The starting design is a 69-residue minibinder that lays two helices against a NUMOD4 domain-containing protein from Chryseobacterium.

Target sequence: MAEGLMKLLSLSLESFPNEVWEEIPGYEDRYMVSNYARVKSIINRNPRIIKKSISSGKYKVTLVNKRGRITSIGCGRLVAKTFIREPNSDEVVRYRDENVLNDILSNIYFSTRSECLRASPRRNRMSISGERNGMAILTTNQVIEIRKKRNNGNTYNQLKDEYKVSIGCIHNIITRKKWKTV

Starting binder: SEEEEEDLRNFRRYRGDARDIIERARRKIEETDDEEKRQRHLLTIRIARQMVVDEAEALAERAAARAAQ

Computed backbone of the complex, before any changes:
Amino acid sequence: MAEGLMKLLSLSLESFPNEVWEEIPGYEDRYMVSNYARVKSIINRNPRIIKKSISSGKYKVTLVNKRGRITSIGCGRLVAKTFIREPNSDEVVRYRDENVLNDILSNIYFSTRSECLRASPRRNRMSISGERNGMAILTTNQVIEIRKKRNNGNTYNQLKDEYKVSIGCIHNIITRKKWKTV
Amino acid sequence: SEEEEEDLRNFRRYRGDARDIIERARRKIEETDDEEKRQRHLLTIRIARQMVVDEAEALAERAAARAAQ
């Protein structure tokens, strides 16, 4: 674990075995990020590895676009948006090993804020399991009911109010963005 | 079990992201005639495939550990 974190902090321009670099969207010809979460400036064809800072317990880098705007971005989010896809507004990066400093591509994935699992603010979520602690979280049967009621003419607002979930949750259920196998 | 269901959900999210990595890399291959860039994207695809294999093995190990308790 400590050896792996040392790799993430290396300032050497030499790539690691199986390290792949990709241009960061919106920063073409300026910055690249690797699957080991190292960030490289290539501005004026003068490559250097960007030193990370720590903010709120996470690694961040500061990037400057060609218009001069300065942006501070978490390294995990940067890796995810560069290699996977641009996240939806409700997506956050999660860490397989639960170490928020371990931003390598193989350790991260997108998760939603789980509005379908709770009606309360995200920071107050207790569980993502539907029935574990009695929270207003949907069961498989309720998802089936929601889809049937939608087919019978219920509006998103009626379903949201009946099942005490967000409009976004209802939308994801109806469009099968969530619960695809039900 | 609750823990098993969460593991499966997390695995599905991880596998979905790996598929997105592969599809993005495939599009990048189609957009370029630069062999060096092509090889980078092929390496990315290989890495993403290995990510799924490794995660499936980790899932199986967690399931076995739960059964041993």
């Amino acid at each position: 674990m400590a050896e792996g974190l040392m790799k993430l902090l290396s300032l050497s321009l030499e790539s690691f075995p199986n390290e792949v670099w990709e241009e960061i969207p919106g920063y073409e010809d300026r910055y690249m990020v690797s699957n080991y979460a190292r960030v490289k400036s290539i501005i004026n064809r003068n490559p250097r590895i960007i030193k990370k800072s720590i903010s709120s317990g996470k690694y961040k880098v500061t990037l400057v676009n060609k218009r001069g705007r300065i942006t501070s971005i978490g390294c995990g989010r940067l890796v995810a948006k560069t290699f996977i896809r641009e996240p939806n507004s409700d997506e956050v990066v999660r860490y397989r090993d639960e170490n928020v400093l371990n931003d390598i591509l193989s350790n991260i994935y997108f998760s939603t804020r789980s509005e379908c699992l709770r009606a309360s603010p995200r920071r107050n979520r207790m569980s993502i399991s539907g029935e574990r602690n009695g929270m207003a979280i949907l069961t498989t049967n309720q998802v089936i009911e929601i889809r049937k009621k939608r087919n019978n003419g219920n509006t998103y607002n009626q379903l949201k109010d009946e099942y005490k979930v967000s409009i976004g949750c209802i939308h994801n259920i109806i469009t099968r963005k969530k619960w695809k196998t039900v | 079990s609750e823990e098993e269901e969460e593991d499966l959900r997390n695995f599905r999210r991880y596998r979905g992201d790996a598929r997105d990595i592969i599809e993005r890399a495939r599009r990048k291959i189609e957009e370029t005639d630069d062999e060096e860039k092509r090889q980078r994207h092929l390496l990315t695809i290989r890495i993403a495939r290995q990510m799924v294999v490794d995660e499936a093995e980790a899932l199986a190990e967690r399931a076995a550990a739960r059964a041993a308790q």

On the binder's first helix, Tyr14, Asp17 and Ile21 cover a target patch that includes Ile84, Leu105 and Tyr109, flanked by salt bridges to target Glu22, Arg85 and Arg94. The second helix reaches target Val20, Trp21, Arg96 and Leu105.

Every structure and outcome here is computed, and nobody has measured binding. Each trial makes one or more substitutions in the parent sequence, meaning the best design so far.

## Trial 1: R40K

Problem: Is R40K good or bad for binding?

Solution: Bad, with a large predicted loss. In the parent, binder Arg40 on the second helix hydrogen-bonds to the backbone of target Trp21. Lysine keeps the charge with a shorter reach, but the variant has no reliable placement on the target, so the cause is unclear.

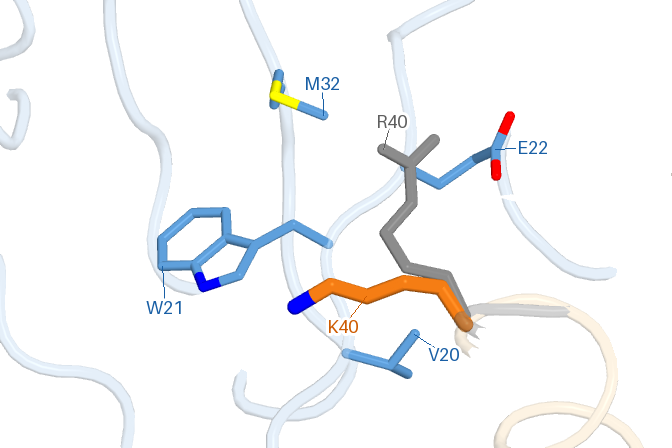
R40K overlaid on the parent's pose, with the old side chain gray, the new one orange, and target Val20, Trp21, Glu22 and Met32 blue. In every panel, a dashed line is a polar contact in that particular model; the text counts only contacts that most of the models share.

## Trial 2: E31A

Problem: What verdict would you give E31A?

Solution: Favorable; predicted binding goes up, and E31A joins the parent sequence. Neither glutamate nor alanine at this first-helix position holds a contact with the target. The binder shifts its pose, so the benefit may be indirect, perhaps through alanine's preference for helices.

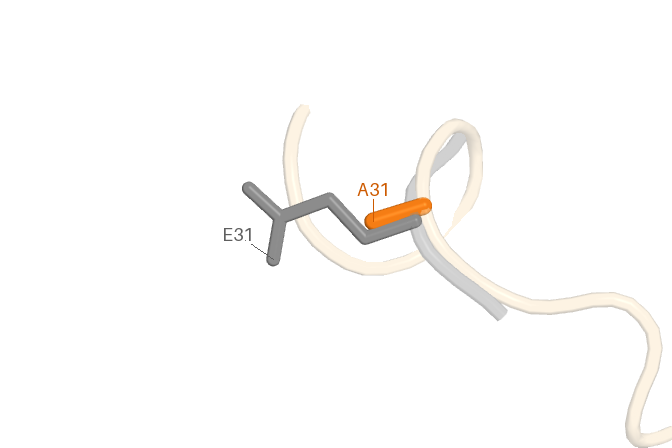
E31A, with the old binder overlaid on the new pose and no target residue near enough to draw.

## Trial 3: I21F

Problem: Would the I21F variant bind more weakly than the parent sequence, or more strongly?

Solution: Much more weakly, the prediction says. Binder Ile21 nestles against target Ile84 and Leu105, whereas the variant cannot be placed with confidence. A rigid aromatic ring may be too bulky for this hydrophobic spot.

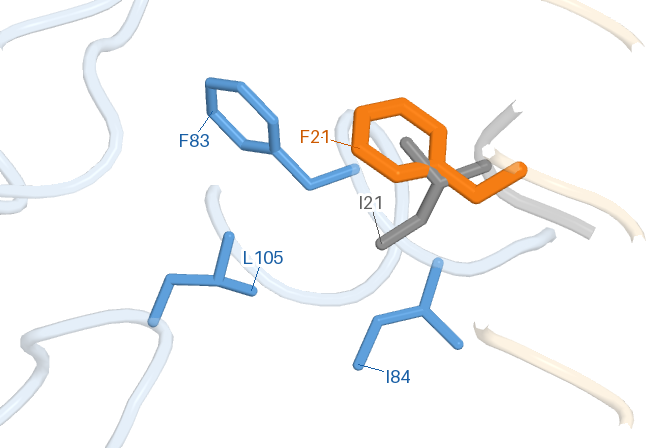
I21F beside target Phe83, Ile84 and Leu105.

## Trial 4: D20Y

Problem: Does D20Y make the binder less effective?

Solution: Yes, it is predicted to be far less effective. Binder Asp20 on the first helix only grazes target Ile84 and Arg85. Tyrosine rests against both, and binder Arg13 gains a salt bridge to target Glu115. A negative charge near target Arg85 may be worth more than the added packing.

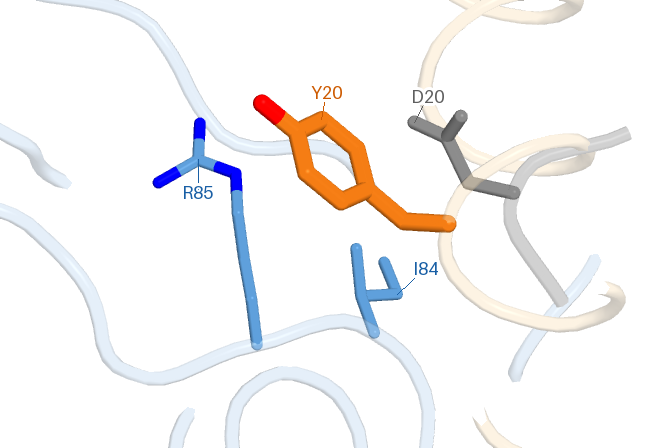
D20Y beside target Ile84 and Arg85.

## Trial 5: R13E, D17L and M51L

Problem: R13E, D17L and M51L together: keep or toss?

Solution: Toss; modelled binding worsens sharply. In the parent, binder Arg13 lies against target Tyr109, binder Asp17 brushes target Ile84, Ile108 and Tyr109, and binder Met51 meets target Leu105 and Ser106. The variant gives no dependable pose, and the loss cannot be pinned on one substitution.

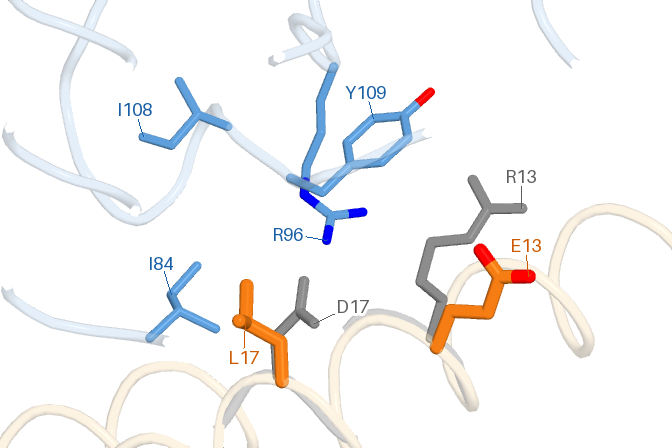
R13E and D17L overlaid on the parent's pose, with target Ile84, Arg96, Ile108 and Tyr109.

## Trial 6: Y14Q, R40V and H41Y

Problem: What is your call on Y14Q, R40V and H41Y: keep, cut or indifferent?

Solution: Cut; predicted binding worsens. Binder Gln14 hydrogen-bonds to target Arg96 and touches target Tyr109, but lacks tyrosine's bond to the target's Ser106 backbone. Binder Val40 and Tyr41 give up hydrogen bonds to target Trp21 and Glu22, respectively. The pose shifts, and any of these losses could contribute.

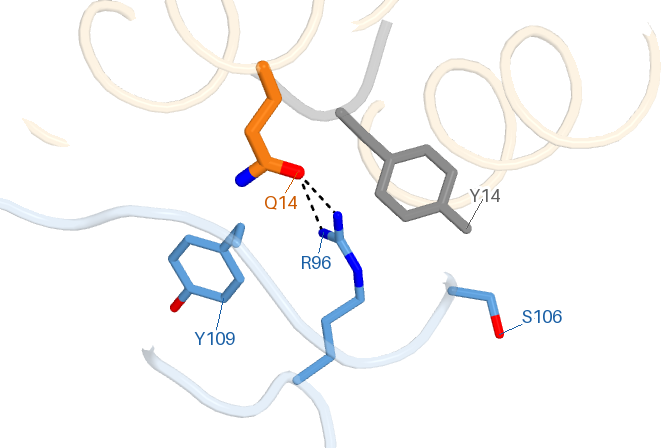
Y14Q beside target Arg96, Ser106 and Tyr109.

## Trial 7: R26E

Problem: Is R26E good or bad for binding?

Solution: Good, by the prediction, so R26E joins E31A in the parent sequence. This first-helix position has no lasting target contact before or after, though binder Arg13 gains a salt bridge to target Glu115. The charge reversal might suit a target that is positive overall, but direct contacts do not explain the gain.

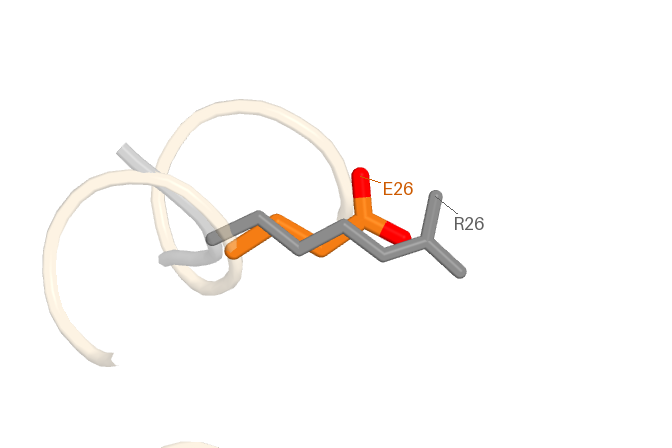
R26E, with no target residue near enough to draw.

## Trial 8: E3D, R13I and R24A

Problem: What verdict would you give E3D, R13I and R24A together?

Solution: Unfavorable; computed binding drops steeply. Binder Ile13 still touches target Tyr109, but loses arginine's contact with target Ser111 and its salt bridge to target Glu115. Binder Ala24 cannot hydrogen-bond to the target's Thr82 backbone as arginine does, and the pose moves. Binder position 3 stays off the interface, making the lost arginines the likelier causes, though neither is tested alone.

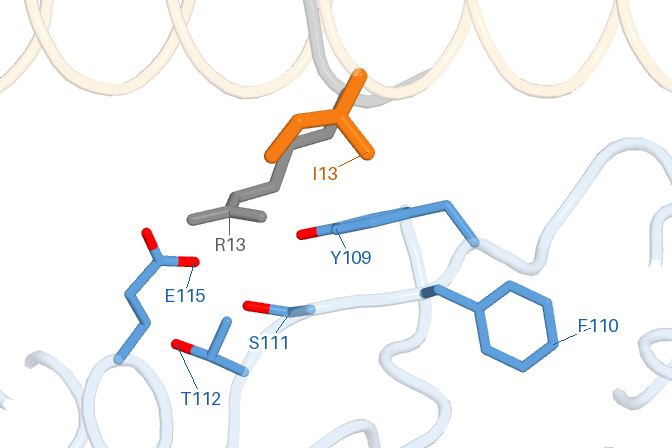
R13I beside target Tyr109, Phe110, Ser111, Thr112 and Glu115.

## Trial 9: N10L

Problem: Would the N10L variant bind more weakly than the parent sequence, or more strongly?

Solution: It is expected to bind much more weakly. Binder Asn10 on the first helix hydrogen-bonds to target Arg94 and leans on target Tyr109. Leucine keeps only the packing, and the salt bridge from binder Glu6 to target Arg94 also disappears. The amide seems to support a small polar network.

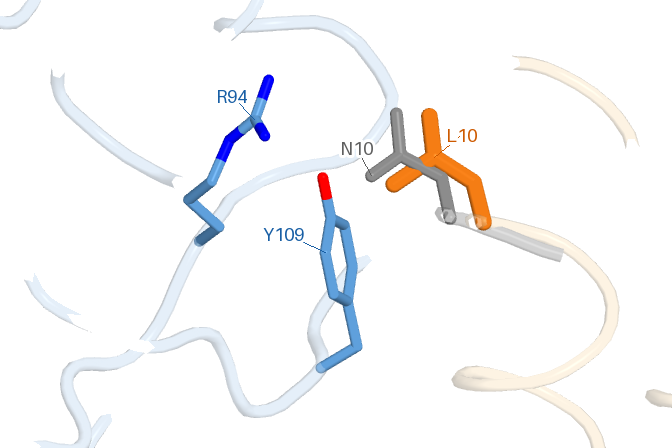
N10L beside target Arg94 and Tyr109.

## Trial 10: R9K, Y14E and R62T

Problem: Do R9K, Y14E and R62T make the binder less effective?

Solution: Yes, far less effective in the prediction. Binder Lys9 and Glu14 form new salt bridges to target Glu115 and Arg96, respectively, while binder Thr62 now skims the target around His171. However, binder Tyr14's contacts with target Ser106 and Tyr109 vanish, as do the bonds from binder Glu6 and Asn10 to target Arg94. The new charge pairs apparently cannot compensate.

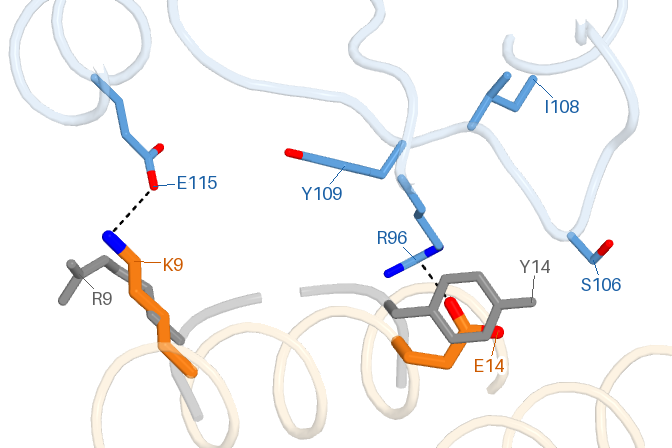
Y14E and R9K with target Arg96, Ser106, Ile108, Tyr109 and Glu115.

## Trial 11: D17P, R62Y and A65Q

Problem: D17P, R62Y and A65Q together: keep or toss?

Solution: Toss; predicted binding worsens. Binder Asp17 pairs with target Arg85 and hydrogen-bonds to the target's Phe110 backbone. Proline does neither, although it stays against target Ile84 and Tyr109 in a shifted pose. It may also strain the helix. Binder positions 62 and 65 remain clear of the target, so proline is the main suspect, though an unproven one.

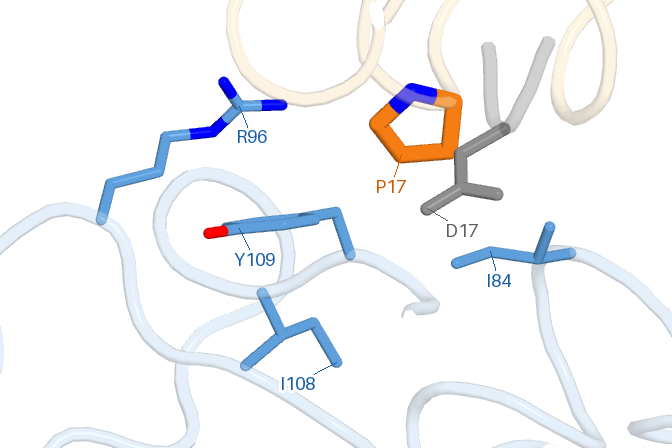
D17P, with the old binder overlaid on the new pose, beside target Ile84, Arg96, Ile108 and Tyr109.

## Trial 12: Y14F

Problem: What is your call on Y14F: keep, cut or indifferent?

Solution: Cut; modelled binding falls a long way. Binder Phe14 still lies against target Arg96 and Ser106, but loses the hydrogen bond to that serine's backbone and the contact with target Tyr109. Binder Glu6 and Asn10 also let go of target Arg94. Only a hydroxyl is removed, which suggests that it helps seat the first helix.

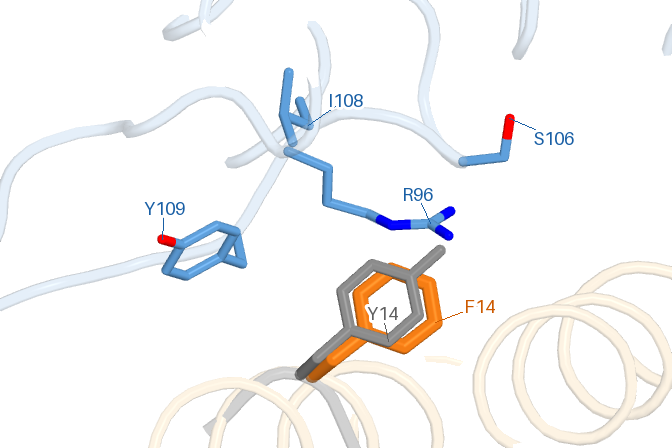
Y14F beside target Arg96, Ser106, Ile108 and Tyr109.

## Trial 13: E3F

Problem: Is E3F good or bad for binding?

Solution: Neither; predicted binding is about level, and the parent sequence stays. Near the binder's N-terminus, neither glutamate nor phenylalanine engages the target steadily, which probably explains the tolerance. Binder Arg24 picks up packing against target Glu22 without evident benefit.

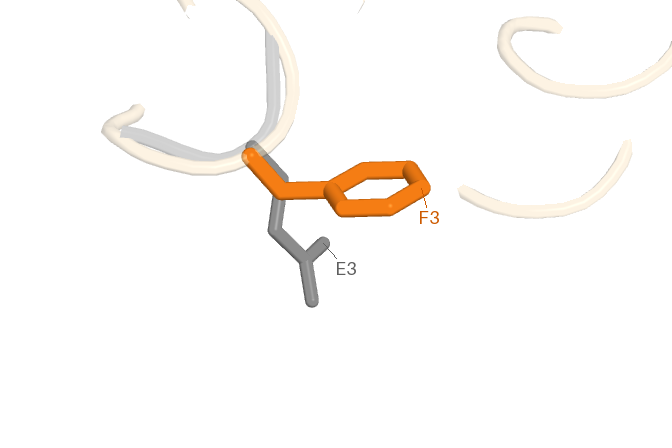
E3F, with the old binder overlaid on the new pose and no target residue within drawing range.

## Trial 14: R40V, I47Y and A65Y

Problem: What verdict would you give R40V, I47Y and A65Y together?

Solution: Unfavorable; predicted binding goes far down. On the second helix, binder Tyr47 presses against target Asn35 and Leu105, where isoleucine makes only glancing contact with the target. Binder Tyr65 stays off the interface, and binder Val40 loses the bond to the target's Trp21 backbone. The pose shifts and bonds to target Arg94 break, so the extra packing may come at the expense of the wider fit.

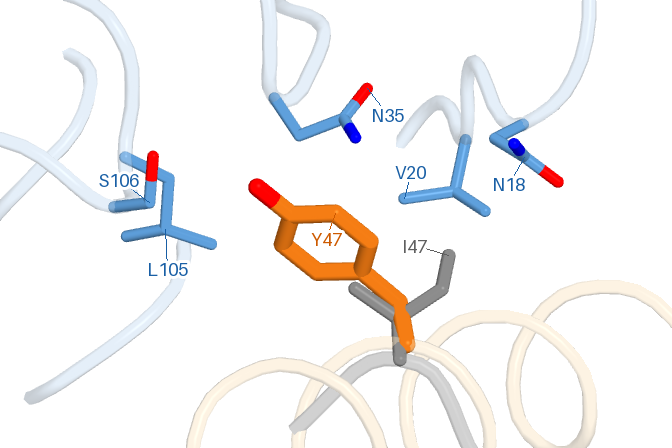
I47Y beside target Asn18, Val20, Asn35, Leu105 and Ser106.

## Trial 15: E55V

Problem: Would the E55V variant bind more weakly than the parent sequence, or more strongly?

Solution: Far more weakly, as computed. Binder Glu55 on the second helix forms a salt bridge with target Arg96, while the short, uncharged valine makes no stable target contact. Several first-helix contacts go too, suggesting that this charge pair steadies the whole binder.

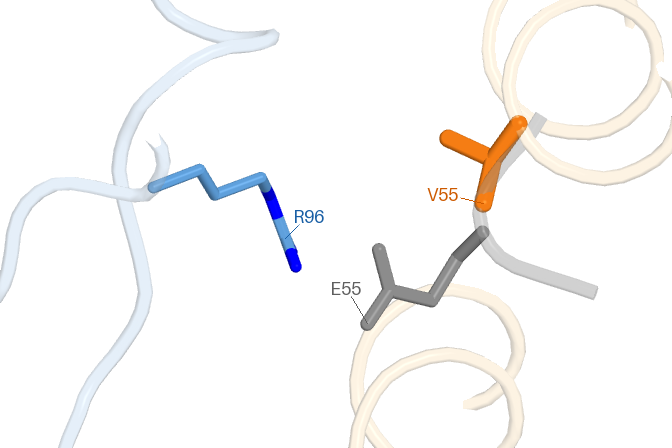
E55V beside target Arg96.

## Trial 16: D34S, R40K and A60R

Problem: Do D34S, R40K and A60R make the binder less effective?

Solution: No, it is predicted to be more effective, and all three are carried forward. The pose shifts, yet binder Lys40 keeps arginine's contact with target Val20 and its bond to the target's Trp21 backbone. Binder positions 34, in the loop, and 60, on the second helix, have no steady target contact before or after. R40K alone fares very poorly in trial 1, so its effect appears to depend on the surrounding sequence. The contacts do not reveal which substitution helps.

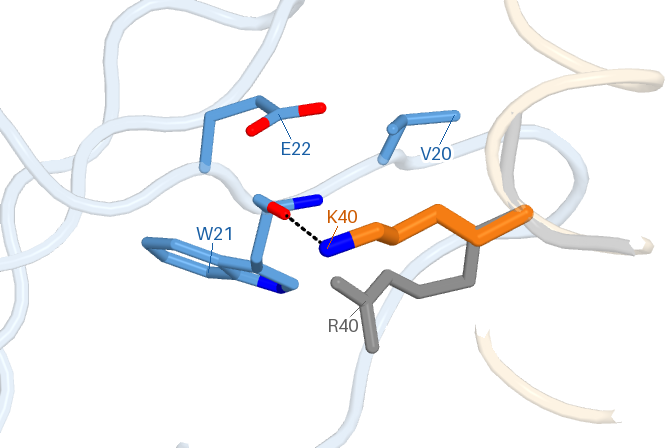
R40K, with the old binder overlaid on the new pose, beside target Val20, Trp21 and Glu22.

## What this target wants

The best design comes from trial 16 and carries R26E, E31A, D34S, R40K and A60R. It is predicted to bind far better than the start, with a confidently modelled interface.

Final binder: SEEEEEDLRNFRRYRGDARDIIERAERKIEATDSEEKRQKHLLTIRIARQMVVDEAEALRERAAARAAQ

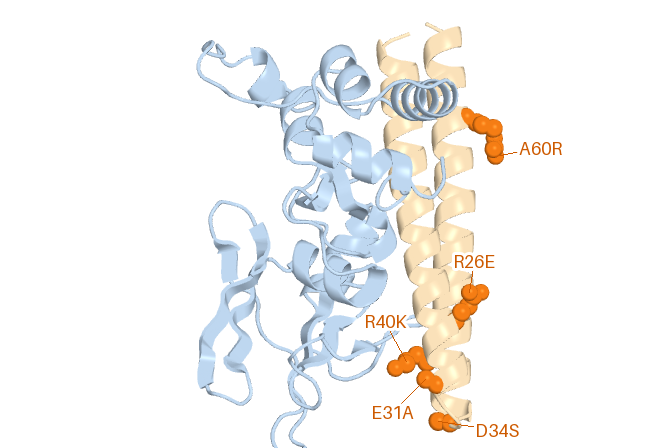
The final complex, with the target pale blue, the binder pale orange, and side chains that differ from the start as orange spheres.

The predictions favor a first helix with well-placed polar groups around a compact hydrophobic contact. Single substitutions make the clearest case for binder Asn10 bonding to target Arg94, binder Tyr14 offering its hydroxyl to the target's Ser106 backbone, binder Asp20 facing target Arg85, and binder Ile21 fitting against target Ile84 and Leu105. Combined substitutions give more tentative support to the binder's Arg13, Asp17 and Arg24, which pair with target Glu115, Arg85 and Glu22, respectively.

On the second helix, they favor an acidic side chain at binder position 55 for target Arg96. Binder position 40 reaches the target's Trp21 backbone with arginine or, in a suitable sequence, lysine. The binder's His41, Leu43 and Met51 complete the interface, though none is tested alone.

The predictions argue against trading hydrogen bonds and salt bridges for hydrophobic bulk, or placing aromatic rings at binder positions 20 and 21. Every predicted gain includes a substitution away from the interface, so the favored approach is to preserve the contact chemistry and explore the positions around it.